# Fitting a minibinder to a YopX domain

A protein surface that mixes charged, polar and oily groups poses an awkward problem. A binder can gain by covering the oily parts, but each polar group it buries loses contact with water and needs a new partner. The site here, on a YopX protein domain-containing protein from Alphaproteobacteria, is such a mixture: a helix bearing arginines, leucines and small polar residues, beside a strand and loops with aromatic side chains.

Target sequence: MNLIYPINFVGHDEWMESGYEPKLAHGDVITRDGEVLGNWRVVDYDHEDEYSSGQFEFLLDGESVVKFAEGFAMLDVRTSRGLALSNLTRTIREWHENE

Starting minibinder, 93 residues: SILTPEEVKEKAKEALKEIKKEAKNPSELLKMFGQFALKLLLDQLAAGASTEELKKAHEPLAEVILSEDGDAKDLMAGVKAEMEARDARKRAQ

A model of the two together, with the target as the first chain:
């Protein structure tokens, strides 16, 4: 599949389709051209609670320090997660474009 | 009543115009548009829209905001997922 977005969270769709399995709540963050910038993960969520809050995190390759993060809230959780991911995507893209 | 995709698109353009006057940054703009889009879709559901009609309403909403901000992809996926969950719950009753 050809990538159309500047920043892509590899494995995110699979995580959602699995019912938010913890083992799948991570992956590479890549550009349209396939450059790996780092990785994403979701923390502080209860996957057995479809209304759980949580936090998306972005880390540079090989680092344990969170570079960027966006939390999502329980109310309208699916929309809030989508918004959080959109915001994190913008932050990563803007940082990458200004490197 | 149930809006056509064309009517949804026009309402989305009008809403986006007003949101742009008030939003202070791109994150606030996306939040405001997501709230508008979800409310519109849930109003359609309450008015009796079918699953197919809801999908047809979501498409122009996504088109309008993605033209303004390509980073809106995940917001609009979230709006769609919330709509689908509410639709499924209603159909189970």
């Amino acid at each position: 599949m050809n990538l159309i977005y500047p920043i892509n969270f590899v494995g995110h769709d699979e995580w959602m389709e699995s019912g938010y399995e913890p083992k799948l709540a991570h992956g590479d963050v890549i550009t349209r051209d396939g450059e790996v910038l780092g990785n994403w993960r979701v923390v502080d969520y209860d996957h057995e609670d479809e209304y759980s809050s949580g936090q998306f995190e972005f880390l540079l390759d090989g680092e344990s320090v969170v570079k960027f993060a966006e939390g999502f809230a329980m109310l309208d959780v699916r929309t809030s997660r989508g918004l959080a991911l959109s915001n994190l995507t913008r932050t990563i893209r803007e940082w990458h474009e200004n490197e | 009543s149930i809006l056509t995709p064309e009517e949804v698109k026009e309402k989305a353009k009008e809403a986006l115009k007003e949101i742009k006057k008030e939003a202070k940054n791109p994150s606030e703009l996306l939040k405001m548009f997501g709230q508008f889009a979800l409310k519109l879709l849930l109003d359609q559901l309450a008015a009796g829209a079918s699953t197919e009609e809801l999908k047809k309403a979501h498409e122009p909403l996504a088109e309008v905001i993605l033209s303004e901000d390509g980073d809106a992809k995940d917001l609009m996926a979230g709006v769609k997922a919330e709509m689908e969950a509410r639709d499924a719950r209603k159909r189970a009753q």

All structures and binding outcomes here are computed predictions, with no assay behind them. Each round mutates the running best, and its mutations carry forward only if they improve on it.

## Round 1: L30E + K73V + E82K

These mutations change Leu30 in the binder's helix 2, and Lys73 and Glu82 in its helix 4. The starting design has no reliable placement on the target, so their contacts are unknown.

With all three in place, predicted binding is weaker than for the start. The variant cannot be placed reliably either, leaving no contacts to explain why.

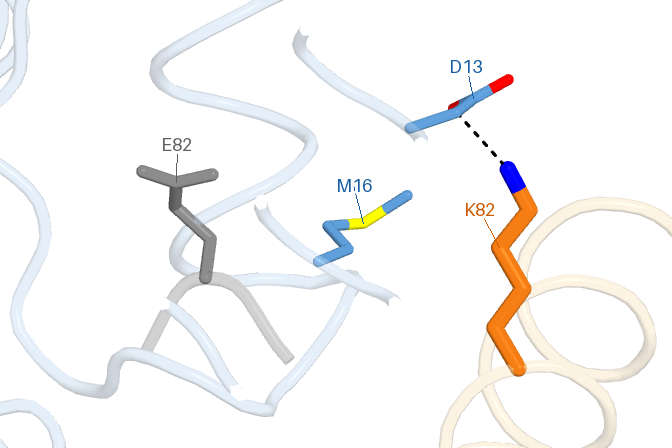
E82K near target Asp13 and Met16, with the old binder laid onto the new pose; old side chains are gray, new ones orange and target residues blue. The close-ups each come from a single predicted structure, whose polar contacts are dashed; the discussion ignores those that don't recur across predictions.

## Round 2: K31E + G70P + K73S

Binder Lys31 sits in helix 2, Gly70 in a loop and Lys73 early in helix 4, all without known contacts.

Think of this trio as an upgrade to predicted binding, and the new running best. The binder now has a defined position: Glu31 rests on target Leu83, Ser73 meets target Tyr5, and Pro70 grazes target Pro6 and Arg93. Shedding two lysines may ease repulsion from the site's arginines, and proline may stiffen the loop, but the effects cannot be separated.

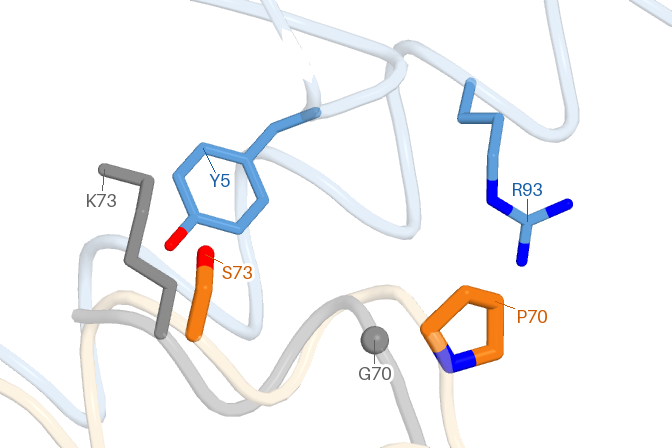
K73S and G70P with target Tyr5 and Arg93.

## Round 3: P26D + S27N + E31M

In binder helix 2, Pro26 lies against target Arg90, Ser27 hydrogen-bonds to target Asn87 and Arg90, and Glu31 touches target Leu83.

Where these mutations are made, predicted affinity falls sharply, and no dependable binding position remains. Disturbing three contacts together may unseat the helix.

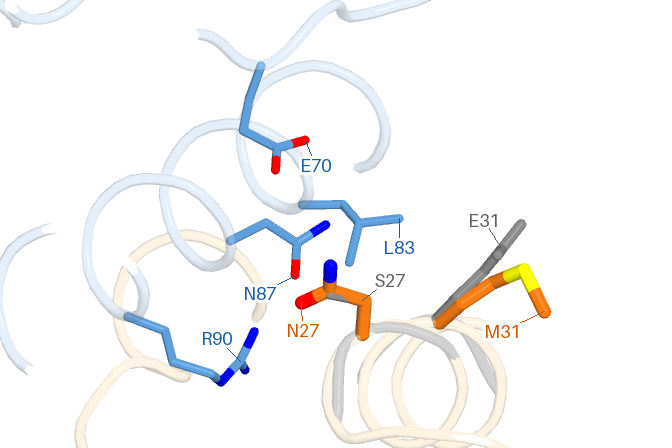
S27N and E31M laid onto the earlier pose, with target Glu70, Leu83, Asn87 and Arg90.

## Round 4: S27N + S73I + A81Q

Binder Ser27, the partner of target Asn87 and Arg90, changes along with Ser73 and Ala81, which touch target Tyr5 and Arg78 respectively.

With these in place, modelled binding is far weaker than for the running best, and the binder's placement becomes uncertain. All three side chains grow, so crowding is plausible.

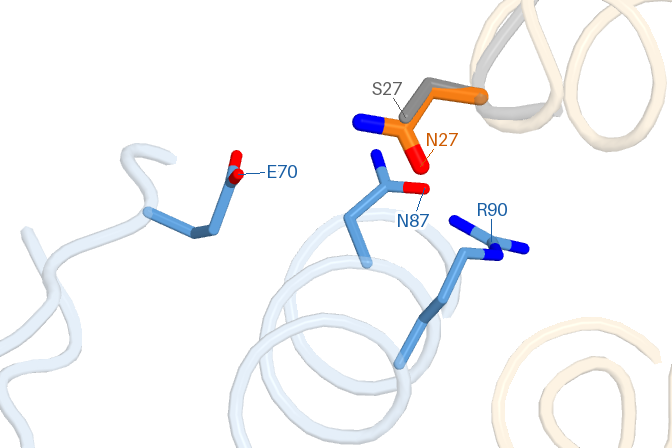
S27N laid onto the earlier pose, with target Glu70, Asn87 and Arg90.

## Round 5: D74Y + A77I + K80L

In binder helix 4, Asp74 lies against target Gly82, Leu85 and Ser86, with a backbone hydrogen bond to that serine. Binder Ala77 and Lys80 make no lasting target contact.

Think of this set as a large upgrade to computed binding; it becomes the running best. Tyr74 keeps the backbone bond, contacts target Tyr5, Phe9, His12, Gly82 and Leu85, and hydrogen-bonds to the backbone of Phe9. Ile77 reaches target Tyr5 and Met16, while Leu80 finds no steady partner. Binder Asp71 also gains a salt bridge to target Arg90, and binder Ala81 a contact with target Met16.

An aromatic ring probably suits this largely nonpolar patch better than a carboxylate, which is costly to strip of water, though the three mutations share the credit.

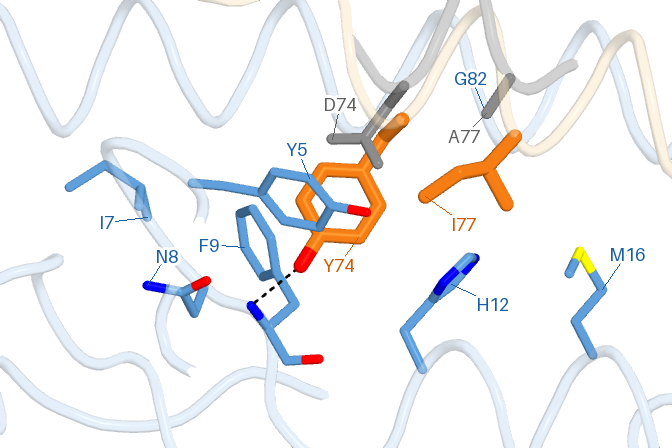
D74Y and A77I with target Tyr5, Phe9, His12, Met16 and Gly82.

## Round 6: D69G

Binder Asp69, in the loop before helix 4, forms a salt bridge with target Arg90.

Where D69G is made, predicted affinity drops steeply. Gly69 has no steady target contact. Among other shifts, binder Asp71 approaches the like-charged target Glu94, and binder Tyr74 loses its packing against target Phe9. The missing charge pair and a floppier loop could both contribute.

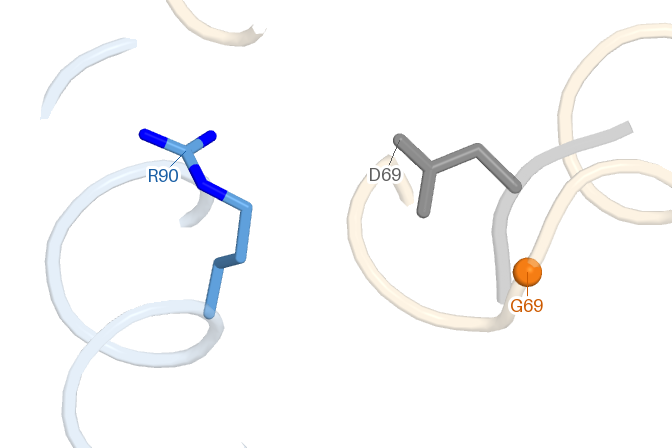
D69G with target Arg90.

## Round 7: E31I + I77M + A81E

On the binder, Glu31 touches target Leu83, Ile77 touches target Tyr5 and Met16, and Ala81 sits against target Met16 and Arg78.

With these mutations in place, predicted binding is far weaker than for the running best, and no convincing complex forms. Glutamate might seem a natural partner for the arginine, but it may not fit in an alanine's space; the other two mutations could also be responsible.

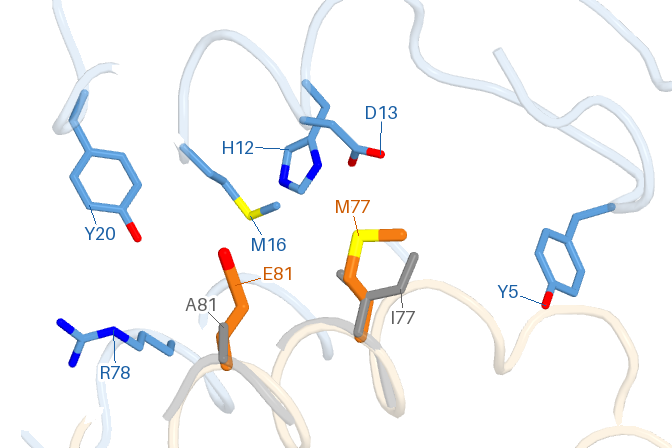
I77M and A81E with target Tyr5, Met16 and Arg78.

## Round 8: L38M + A72L + L75E

Binder Leu38 contacts target Asp76, and binder Ala72 brushes target Ser86. Binder Leu75 rests on target Leu83 while its backbone hydrogen-bonds to target Gly82 and Ser86.

Think of this combination as a large downgrade to modelled binding. The binder has no trustworthy placement. One suspect is the charge introduced where two leucines used to meet.

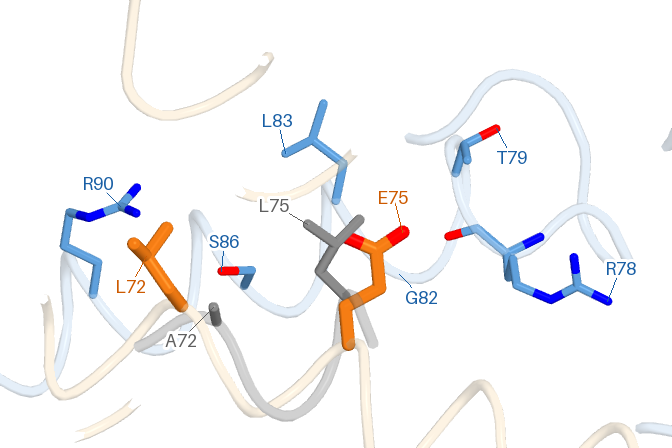
L75E and A72L with target Gly82, Leu83 and Ser86.

## Round 9: D71Q

Binder loop residue Asp71 lies against target Thr89, Arg90 and Arg93, forming salt bridges with both arginines. Its backbone bonds to target Ser86.

Where D71Q is made, computed affinity falls a long way. Gln71 keeps the backbone bond and adds hydrogen bonds to target Thr89 and the backbone of target Ile7, but both salt bridges vanish. Binder Tyr74 also stops packing against target Phe9. Neutral hydrogen bonds apparently cannot replace a charge that serves two arginines.

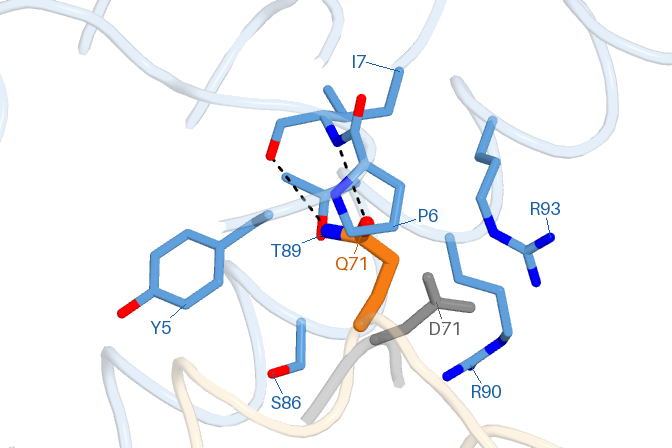
D71Q with target Ile7, Ser86, Thr89, Arg90 and Arg93.

## Round 10: P26L

Pro26, in binder helix 2, leans on target Arg90.

With P26L in place, predicted binding is weaker than for the running best. Leu26 still touches the arginine, and binder Val79 picks up target Thr79. However, binder Tyr74 loses target His12 and Gly82, and binder Leu38 loses target Asp76. Proline's rigidity may help set how the whole binder sits.

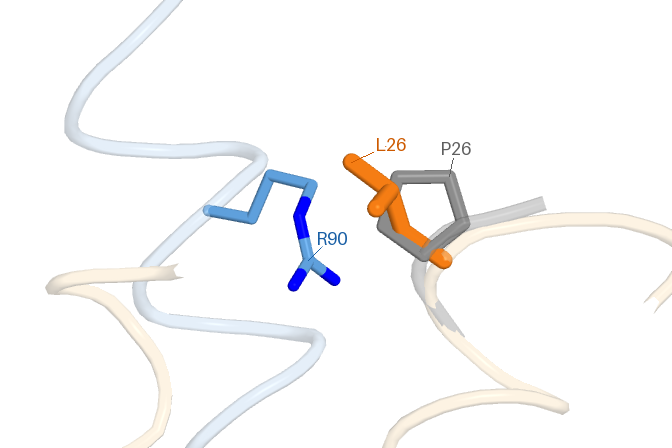
P26L with target Arg90.

## Round 11: S27W + G78T + R86K

Binder Ser27 hydrogen-bonds to target Asn87 and Arg90. In binder helix 4, Gly78 skims target Arg78 and Thr79, and Arg86 forms a salt bridge with target Asp76.

Think of these mutations as a major downgrade to expected binding. Trp27 keeps a bond to target Asn87 but none to Arg90, and Lys86 loses the salt bridge. Thr78 adds packing and a hydrogen bond to the backbone of target Arg78, seemingly too little to compensate.

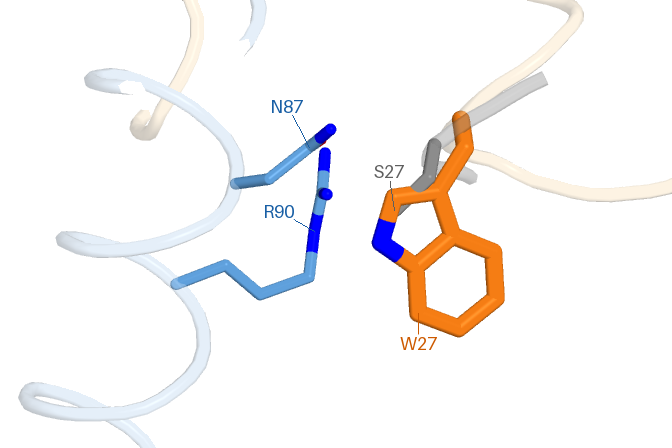
S27W with target Asn87 and Arg90.

## Round 12: A81V

Ala81, in binder helix 4, nestles against target Met16 and Arg78.

Where A81V is made, modelled affinity drops sharply. Val81 retains only the arginine contact, and binder Ile77 loses target Met16 too. Valine branches close to the backbone and favors helices less than alanine, so it may disturb a close fit.

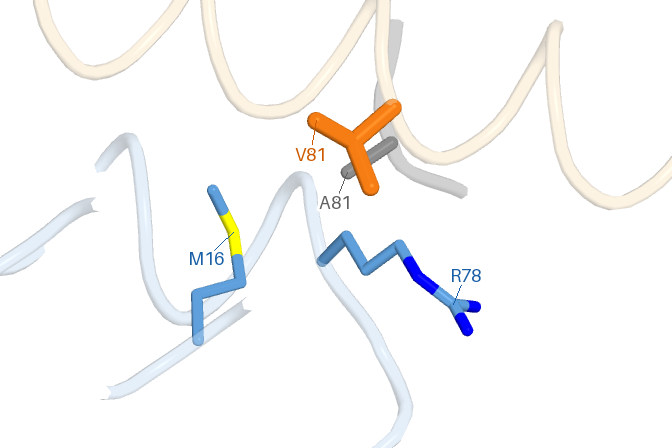
A81V with target Met16 and Arg78.

## Round 13: L75R

Binder Leu75 covers target Leu83, beside its own backbone bonds to target Gly82 and Ser86.

With L75R in place, computed binding is far weaker than for the running best, and the binder cannot be positioned with confidence. Together with the glutamate in round 8, this suggests that the spot needs a nonpolar side chain and tolerates neither charge.

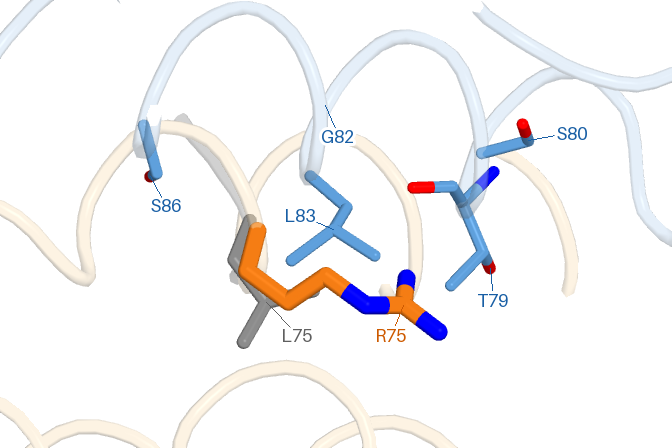
L75R laid onto the earlier pose, with target Gly82, Leu83 and Ser86.

## Round 14: G78D

Gly78, in binder helix 4, makes only glancing contact with target Arg78 and Thr79.

Think of G78D as roughly neutral for predicted binding; it is not carried forward. Asp78 gains a salt bridge to target Arg81 and a hydrogen bond to the backbone of target Gly82, but sits near the negative target Asp76. That repulsion, and some packing lost elsewhere, may cancel the gains.

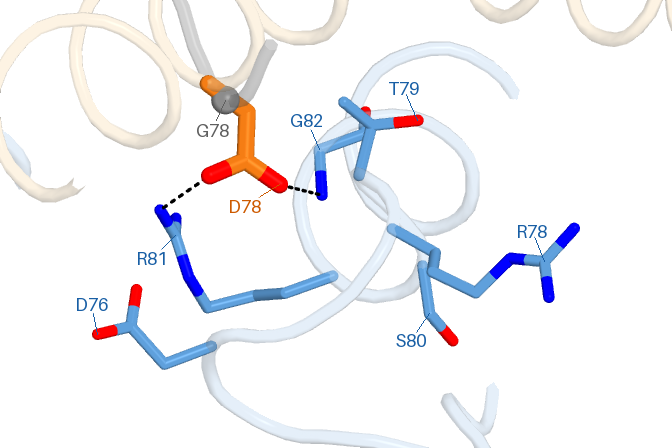
G78D with target Asp76, Thr79, Arg81 and Gly82.

## Round 15: E31L + Y74H + I77L

Binder Glu31 touches target Leu83, and binder Ile77 touches target Tyr5 and Met16. Binder Tyr74 spans the target's helix and strand, bonding to the backbone of target Phe9.

Where these mutations are made, predicted affinity falls steeply. Leu31 keeps its predecessor's contact, but Leu77 loses target Met16. His74 retains much of the ring packing without the bond to Phe9, perhaps because it is too short to reach.

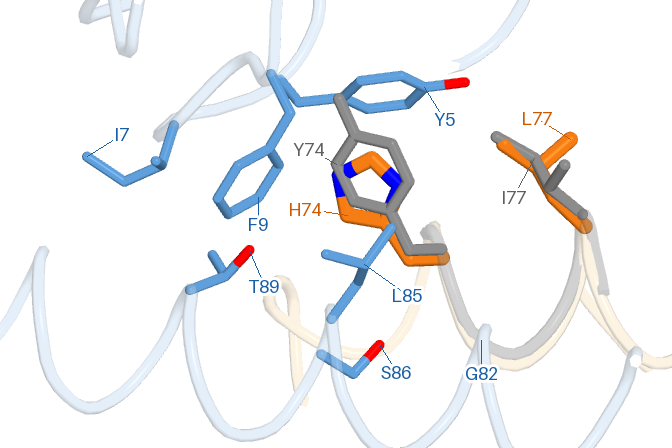
Y74H and I77L with target Tyr5, Phe9, Gly82 and Leu85.

## Round 16: S27Y + A72H + Y74I

On the binder, Ser27 bonds to target Asn87 and Arg90, Ala72 lightly touches target Ser86, and Tyr74 fills the patch around target Phe9 and Leu85.

With all three replaced, modelled binding is far weaker than for the running best, and no reliable arrangement emerges. Rings at two small positions may crowd the interface, while isoleucine lacks tyrosine's reach and hydroxyl.

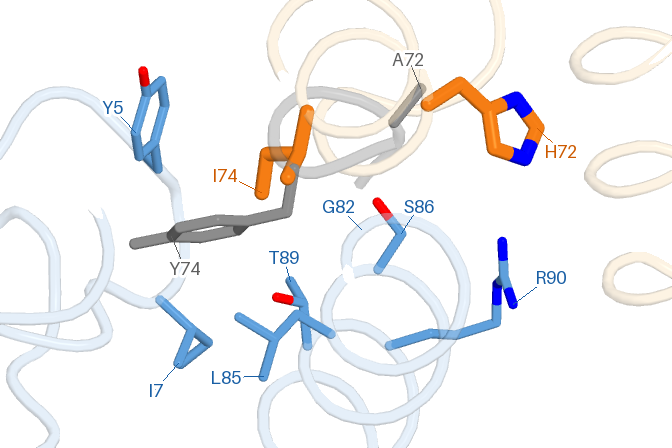
Y74I and A72H laid onto the earlier pose, with target Tyr5, Leu85, Ser86 and Arg90.

## Round 17: Y74F + I77T + R89S

Binder Tyr74 bonds to the backbone of target Phe9, binder Ile77 contacts target Tyr5 and Met16, and binder Arg89 lies near the like-charged target Arg78.

Think of this set as a large downgrade to predicted binding. Phe74 keeps most ring contacts but loses the hydrogen bonds to target Phe9 and Ser86, and binder Leu75 loses its bond to target Gly82. Thr77 only grazes target Tyr5, and Ser89 has no steady contact. The missing hydroxyl and thinner packing probably outweigh any relief from repulsion.

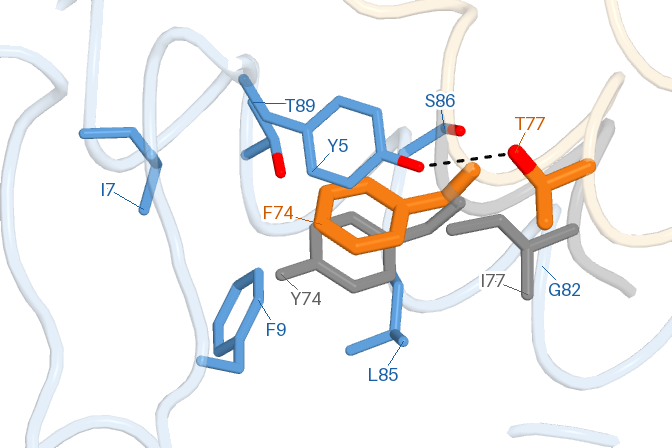
Y74F and I77T with target Tyr5, Phe9, Gly82 and Ser86.

## Round 18: E31S + A72E + R86Y

On the binder, Glu31 rests on target Leu83, Ala72 brushes target Ser86, and Arg86 pairs with target Asp76.

Where these mutations are made, computed affinity plunges and the binding position becomes unclear. Lost packing, a lost salt bridge or the new charge could each play a part.

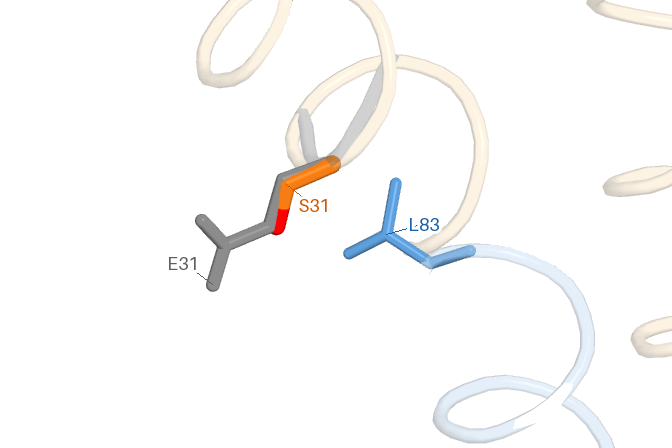
E31S laid onto the earlier pose, with target Leu83.

## Round 19: A46P

Ala46 sits in a binder loop with no lasting target contact.

With A46P in place, predicted binding is stronger than for the running best, and the mutation is kept. Pro46 has no steady target contact either, and binder Ala81 loses its contact with target Met16, so the contacts do not explain the gain. Proline may steady the loop.

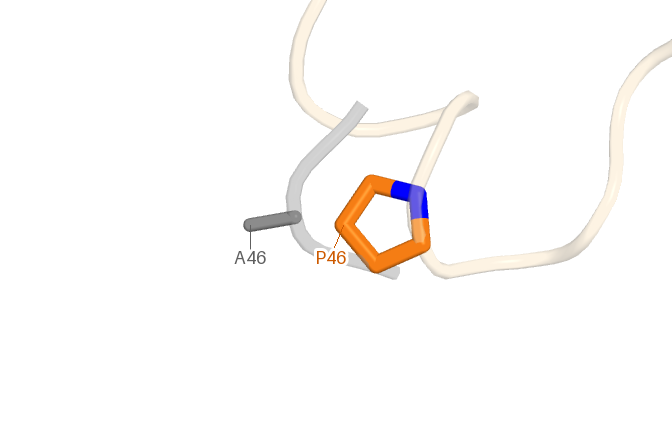
A46P, with no target residue close enough to draw.

## The overall best design

The best design carries K31E + A46P + G70P + K73S + D74Y + A77I + K80L. Its predicted binding is far stronger than the start's, and its interface is modelled with confidence.

Final sequence: SILTPEEVKEKAKEALKEIKKEAKNPSELLEMFGQFALKLLLDQLPAGASTEELKKAHEPLAEVILSEDPDASYLMIGVLAEMEARDARKRAQ

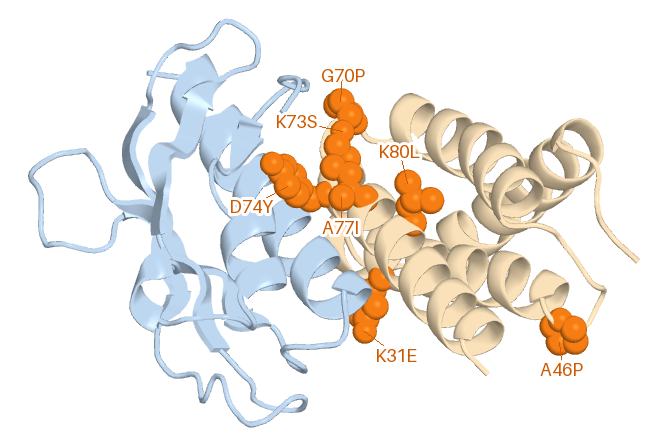
The final complex, with the target pale blue, the binder pale orange and side chains that differ from the start as orange spheres.

## What this target wants

The predictions favor an acidic binder loop facing the target helix. Binder Asp69 pairs with target Arg90, and binder Asp71 with target Arg90 and Arg93. The neutral replacement tried at each position is very costly.

Next to that loop, they favor a tyrosine at binder position 74, which in the final model contacts target Ile4, Asn8, Phe9 and Leu85 and bonds to the Phe9 backbone. Its alternatives fare poorly, although always alongside other mutations. Binder position 75 suits a nonpolar leucine over target Leu83, with its backbone bonded to target Gly82 and Ser86.

Around this core, compact binder residues are favored: Pro26 on target Arg90, Ser27 bonded to target Asn87, Pro70 and Ser73 at target Tyr5, and Ala81 against target Arg78. Binder Glu82 forms a salt bridge with that same arginine, and binder Glu31 helps cover target Leu83. Binder Ile77 and Leu80 are retained, but neither is among the final contacts, so their own value is uncertain.

The predictions argue against removing the loop's negative charges, putting a charge at binder position 75, or adding bulk at 81 and probably 27. New contacts are a poor guide by themselves, since a mutation that adds one can undo a more useful one nearby.